Substitutions in a minibinder against a Nocardia nitroreductase-family protein

A leucine on one of the target's helices sits in the middle of this site, with several binder side chains gathered around it. The target is a deazaflavin-dependent oxidoreductase of the nitroreductase family from Nocardia, and the binder has 71 residues and two helices. All structures and binding effects here are computed, not measured in a laboratory.

Target: MAAKYQAGPFRRVINRAVMALAARGAGPDGMYILETIGRRSGRARRNPVRIIEFDGERWLVSPYGEVGWVHNVRARDVVLLRRGNDEQRVWAEAVHGERAGHVLHHYVKKAPVTTPYFDASPRSAPGVFTAEAHRHPVFLLHGWSETP

Starting binder: QDEDELSDEELRELLRELLRHFEKNFPKFKKEFKRFFKNGGGFSNPERAEQFINGFDFYFEILFELFQLLQ

That leucine is target Leu21, which meets the binder's second helix. The first helix runs along the target from Arg24 to Phe10. Each variant is built on, and compared with, the best design so far, called the incumbent. Substitutions are always in the binder.

With Leu18→Glu and Glu65→Phe, predicted binding is much weaker. Leu18 packs on target Val13 and Ile14, and Glu65 on target Leu21 and Gly27. The variant has no reliable pose, so its contacts are unknown, but putting a charge against two hydrophobic side chains is a likely cost.

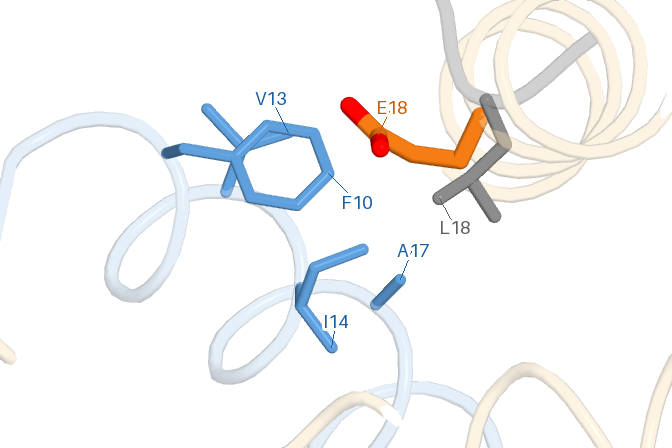
Leu18→Glu near target Phe10, Val13, Ile14 and Ala17, with the old side chain gray, the new one orange and target residues blue. In every panel, a dashed line is a polar contact in that particular model; only those that persist from model to model count as bonds in the text.

Leu11→Glu with Glu65→Thr also makes predicted binding much weaker, and the pose is uncertain. Leu11 lies against target Arg24. Glutamate might seem a natural partner, but arginine also offers a hydrocarbon stem, which leucine may cover better. Threonine may also fall short of target Leu21 and Gly27.

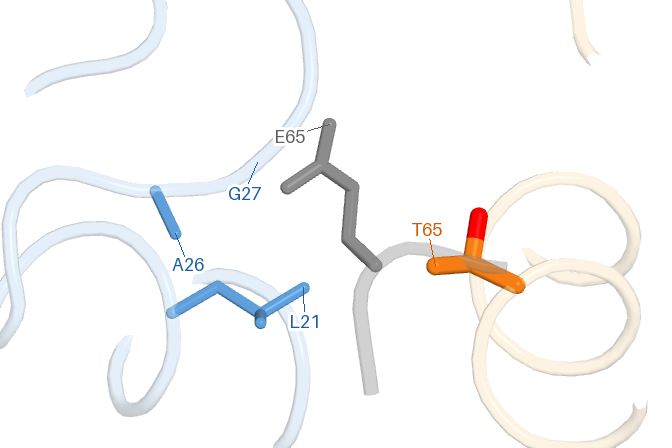
Glu65→Thr, laid onto the incumbent's pose, near target Leu21, Ala26 and Gly27.

For Leu6→Val plus Leu66→Pro, predicted binding is weaker, with no dependable placement. Leu6 touches target Ala20 and hydrogen-bonds through the backbone to target Arg24, while Leu66 rests on target Leu21. Valine has less reach, and proline tends to disrupt a helix, so either could be responsible.

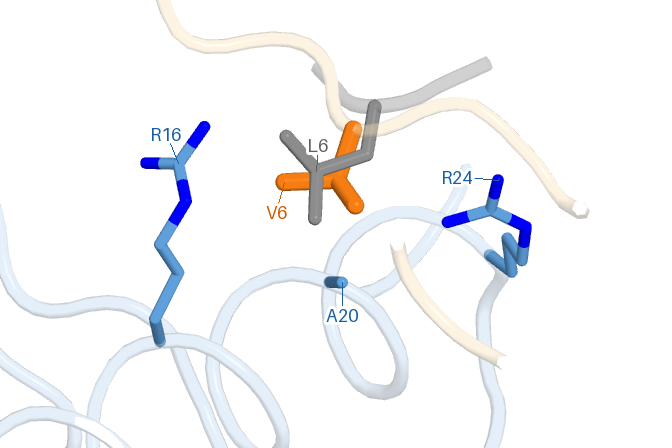
Leu6→Val near target Arg16, Ala20 and Arg24.

Combining Leu14→Trp and Leu18→Thr gives much weaker predicted binding. Leu14 fits against target Arg16 and Ala17, one turn from Leu18. No clear pose emerges, but tryptophan may crowd the closely packed helices, while threonine offers target Val13 and Ile14 less hydrophobic surface.

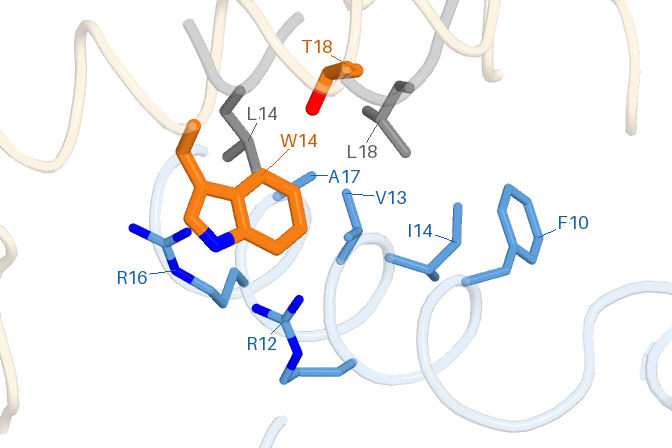
Leu14→Trp and Leu18→Thr, laid onto the incumbent's pose, near target Val13, Ile14, Arg16 and Ala17.

Glu5→Asp and Leu11→Gln leave predicted binding much weaker and the pose unresolved. Glu5 has no steady target contact, so suspicion falls on losing the leucine against target Arg24. Both polar replacements of Leu11 fit that reading, although neither is tested alone.

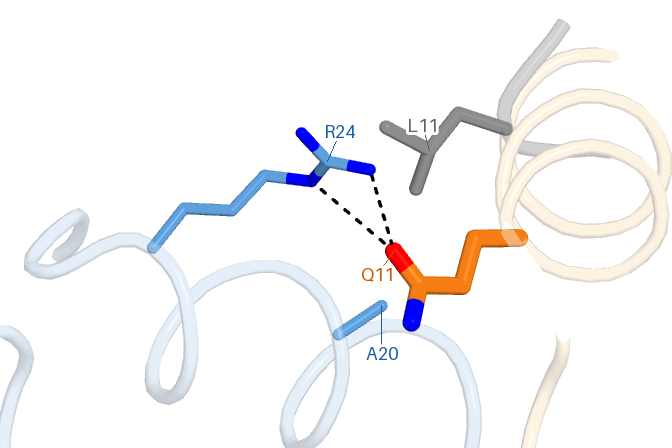
Leu11→Gln near target Ala20 and Arg24.

With Glu5→Asn and Asn39→Glu, predicted binding is stronger, and this variant becomes the incumbent. Neither original residue has a steady target contact. Asn5 now grazes target Ala23, Glu39 has no lasting partner, and binder Asp4 gains a salt bridge to target Arg82. The N-terminal loop may sit better, though the credit cannot be divided between the substitutions.

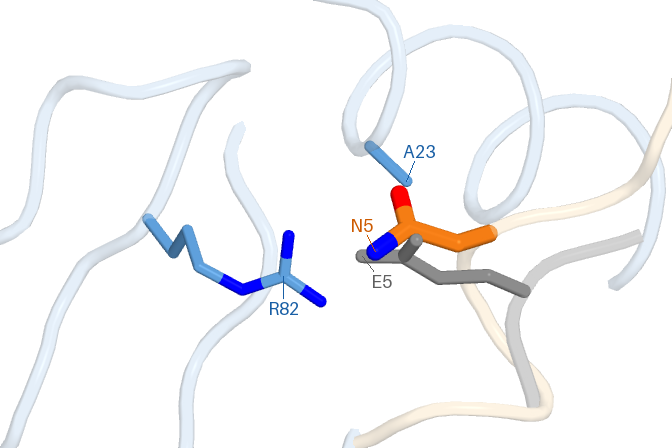
Glu5→Asn near target Ala23 and Arg82.

Leu6→Tyr together with Leu69→Trp makes predicted binding much weaker. The leucines lie against target Ala20 and Arg24, respectively. The variant cannot be placed reliably, and one or both rings may be too bulky there.

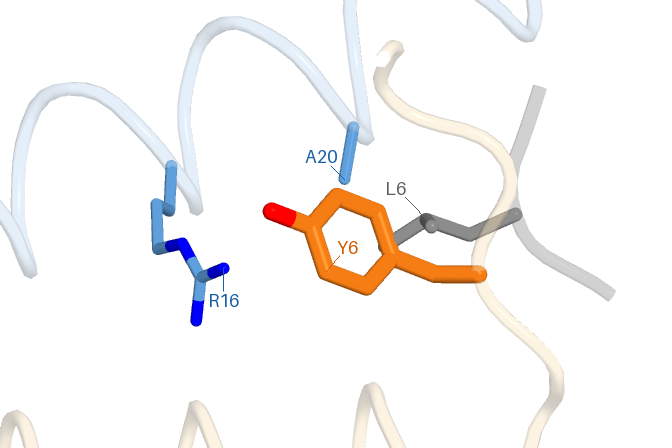
Leu6→Tyr near target Arg16 and Ala20.

After Phe29→Leu and Leu66→Val, predicted binding is weaker. Position 29 loses a faint touch on target Phe10. Val66 still meets target Leu21, as Leu69 now does too, so the contacts explain little. Valine's shorter reach and lower helix propensity may matter, as may lost packing within the binder at 29.

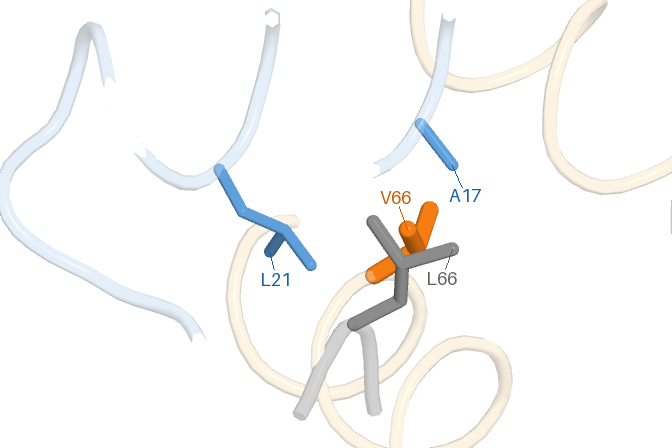
Leu66→Val near target Ala17 and Leu21.

The pair Glu61→Trp and Leu66→Ser yields much weaker predicted binding and no trustworthy pose. Glu61 lies against target Pro28, where a ring could either stack or clash. Serine is small and polar, and would probably leave target Leu21 less well covered.

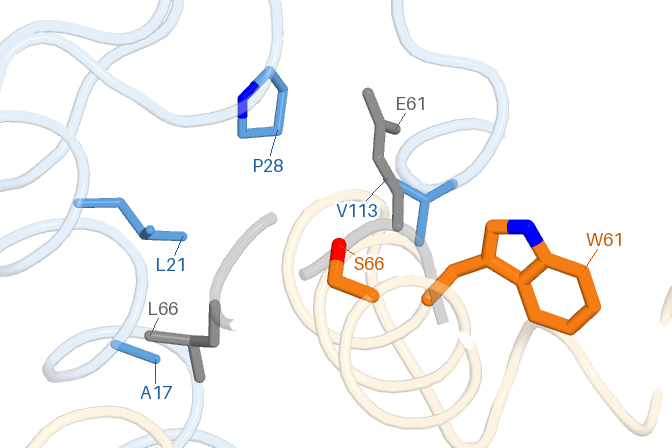
Glu61→Trp and Leu66→Ser, laid onto the incumbent's pose, near target Ala17, Leu21, Pro28 and Val113.

With Asp8→Glu and Glu50→Gly, predicted binding comes out weaker. Two salt bridges disappear, from Asp8 to target Arg24 and from Glu50 to target Arg123. Binder Leu6 also leaves target Ala20, and binder Gln51 leaves target Pro116. Glu8 keeps the charge but not the bridge, suggesting that length matters, while glycine removes the side chain and may loosen its helix.

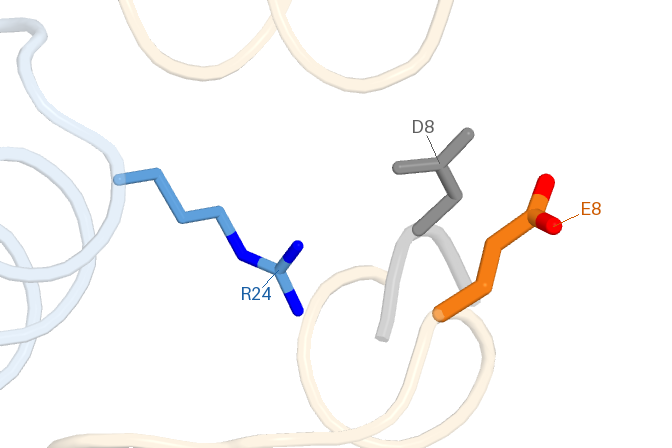
Asp8→Glu near target Arg24.

Asp4→Pro and Leu69→Val make predicted binding stronger, and both carry forward. Asp4 touches target Ile33 and forms salt bridges with target Arg46 and Arg82. Pro4 trades the bridges for packing on target Met19, Ile33 and Arg46, and may stiffen the loop. Binder Asp2 gains packing and a salt bridge with target Arg16, and Asn5 hydrogen-bonds to target Arg82. Val69 reaches target Leu21 as well as Arg24. Either substitution could account for the gain.

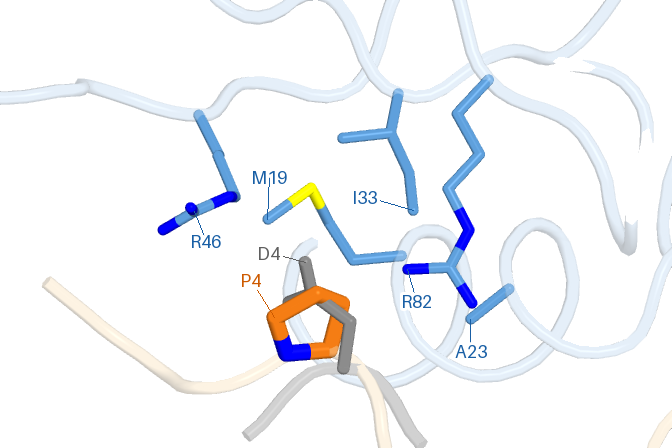
Asp4→Pro near target Met19, Ile33, Arg46 and Arg82.

For His21→Tyr with Tyr59→Asn, predicted binding is much weaker, and the binder finds no settled position. Both original rings pack on target Phe10. Enlarging one and removing the other plausibly spoils the fit around it.

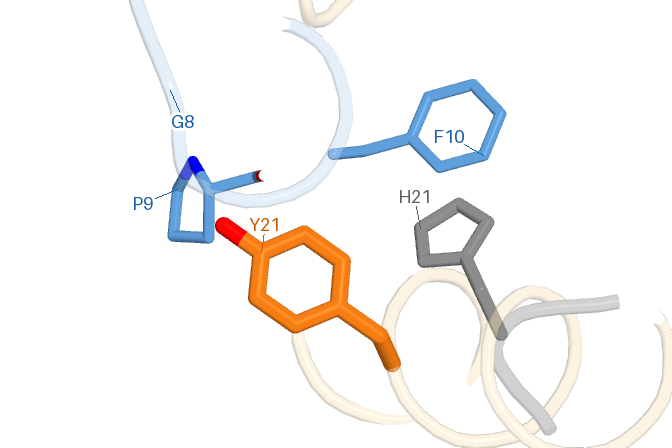
His21→Tyr, laid onto the incumbent's pose, near target Gly8, Pro9 and Phe10.

Pairing His21→Tyr with Leu66→Gln likewise gives much weaker predicted binding and an uncertain pose. Tyrosine may be too large beside target Phe10, but glutamine also brings a polar amide against target Leu21, so the blame stays unassigned.

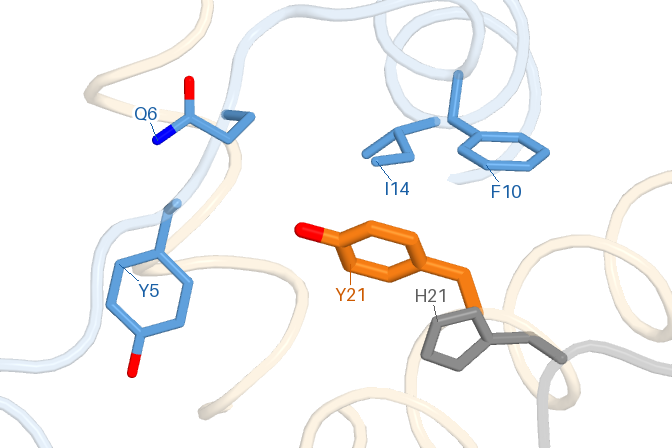
His21→Tyr near target Tyr5, Gln6, Phe10 and Ile14.

Glu17→Asp and Tyr59→Phe result in much weaker predicted binding. Glu17 packs on target Val13 and Tyr59 on target Phe10, and the variant has no reliable pose. The contacts do not explain so large a drop from such conservative changes. Aspartate's charge, held closer to the helix, or the missing tyrosine hydroxyl could contribute.

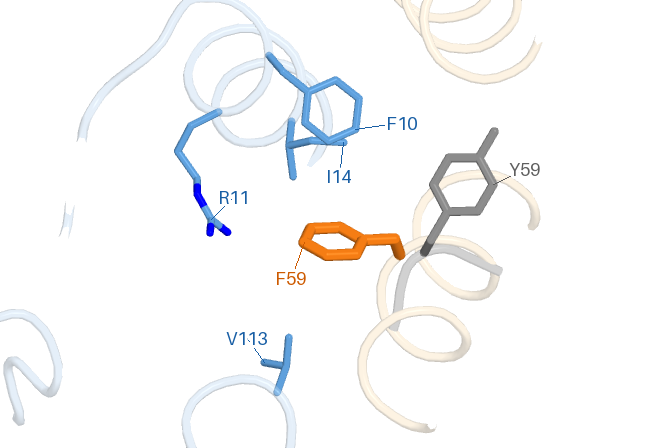
Tyr59→Phe near target Phe10, Arg11, Ile14 and Val113.

With Asn5→Ile and Phe58→Trp, predicted binding is much weaker. Ile5 loses the hydrogen bond to target Arg82 and only brushes target Ala23 and Arg24. Trp58 keeps target Val113 and adds target Met31, but the pose shifts. Binder Phe22, Asn25 and Phe26 come onto target Phe10, while Asp2 leaves target Arg16 and Pro4 leaves target Met19. The new contacts apparently do not make up for the disturbed loop.

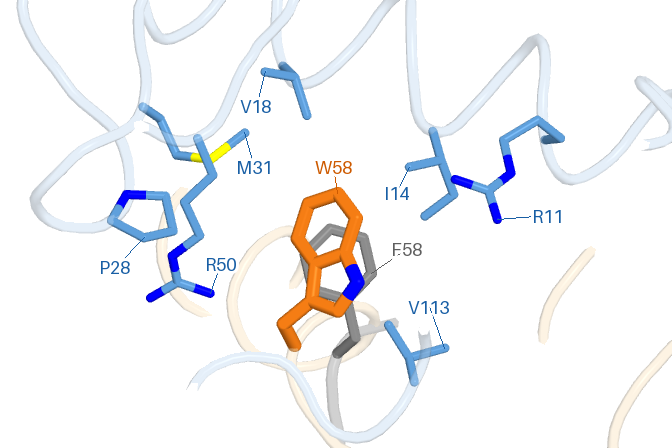
Phe58→Trp near target Val18, Pro28, Met31 and Val113.

Glu17→Thr plus Glu65→Trp gives stronger predicted binding and a new incumbent. Thr17 keeps the contact with target Val13, without a charge. Trp65 gives up glutamate's hydrogen bond to the backbone of target Gly27 but spans target Leu21, Ala26 and Gly27, a surface that plausibly suits a flat ring. Binder Leu66 adds target Ala17, while Val69 leaves target Arg24. Neither substitution is isolated, and the earlier result with Phe65 may reflect its Glu18 partner.

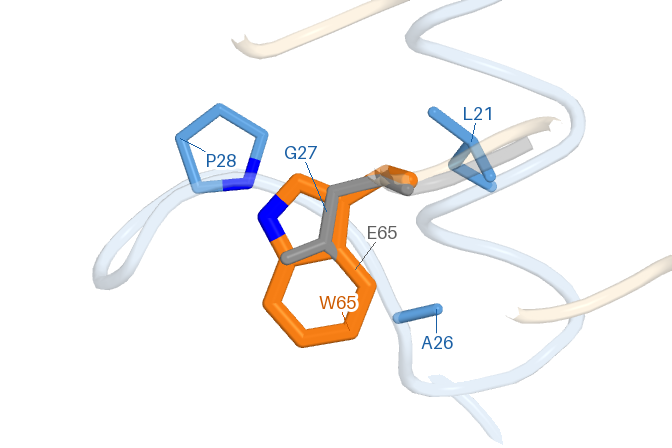
Glu65→Trp near target Leu21, Ala26, Gly27 and Pro28.

With Asp8→Asn and Leu66→Gln, predicted binding is much weaker, and no convincing pose remains. Asparagine lacks the charge for the salt bridge to target Arg24, and glutamine replaces the hydrophobic cover on target Ala17 and Leu21. Either loss could matter.

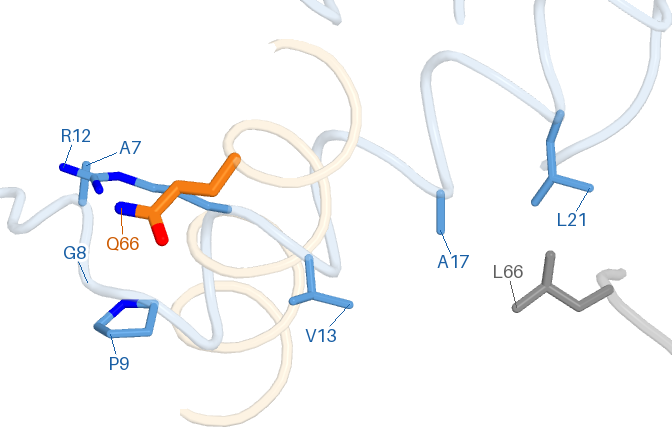
Leu66→Gln, laid onto the incumbent's pose, with target residues including Val13, Ala17 and Leu21.

The best design overall carries Asp4→Pro, Glu5→Asn, Glu17→Thr, Asn39→Glu, Glu65→Trp and Leu69→Val. Its predicted binding is much stronger than the starting binder's, and its interface is modelled with confidence.

Final binder: QDEPNLSDEELRELLRTLLRHFEKNFPKFKKEFKRFFKEGGGFSNPERAEQFINGFDFYFEILFWLFQVLQ

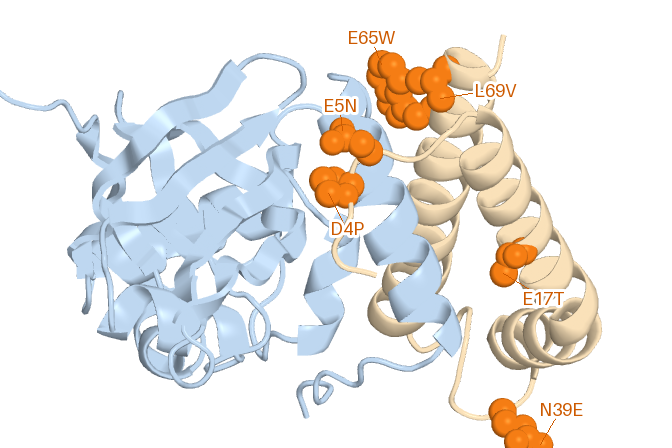
The final complex, with the target pale blue, the binder pale orange and side chains that differ from the start as orange spheres.

Since the substitutions come in pairs, preferences at single positions are inferences. The predictions favor a hydrophobic strip along the target's helix, made of binder Leu6, Leu11, Leu14 and Leu18, plus Ile62, Trp65, Leu66 and Val69 around target Leu21. Leu66 has the most support, as every variant replacing it has weaker predicted binding. They also favor keeping the binder's His21 and Tyr59 rings on target Phe10, and Phe58 on target Val113.

Toward the edges, the predictions favor binder Asp8 and Glu50 opposite target Arg24 and Arg123, a compact, uncharged Thr17 on target Val13, and Pro4 on target Ile33 and Arg46, followed by a small polar Asn5. They argue against polar or charged replacements for the interface leucines, proline in the second helix at 66, and larger rings at 6, 14, 21, 58, 61 or 69. The one added ring in a favored design is at 65, over the target's Ala26–Gly27 loop.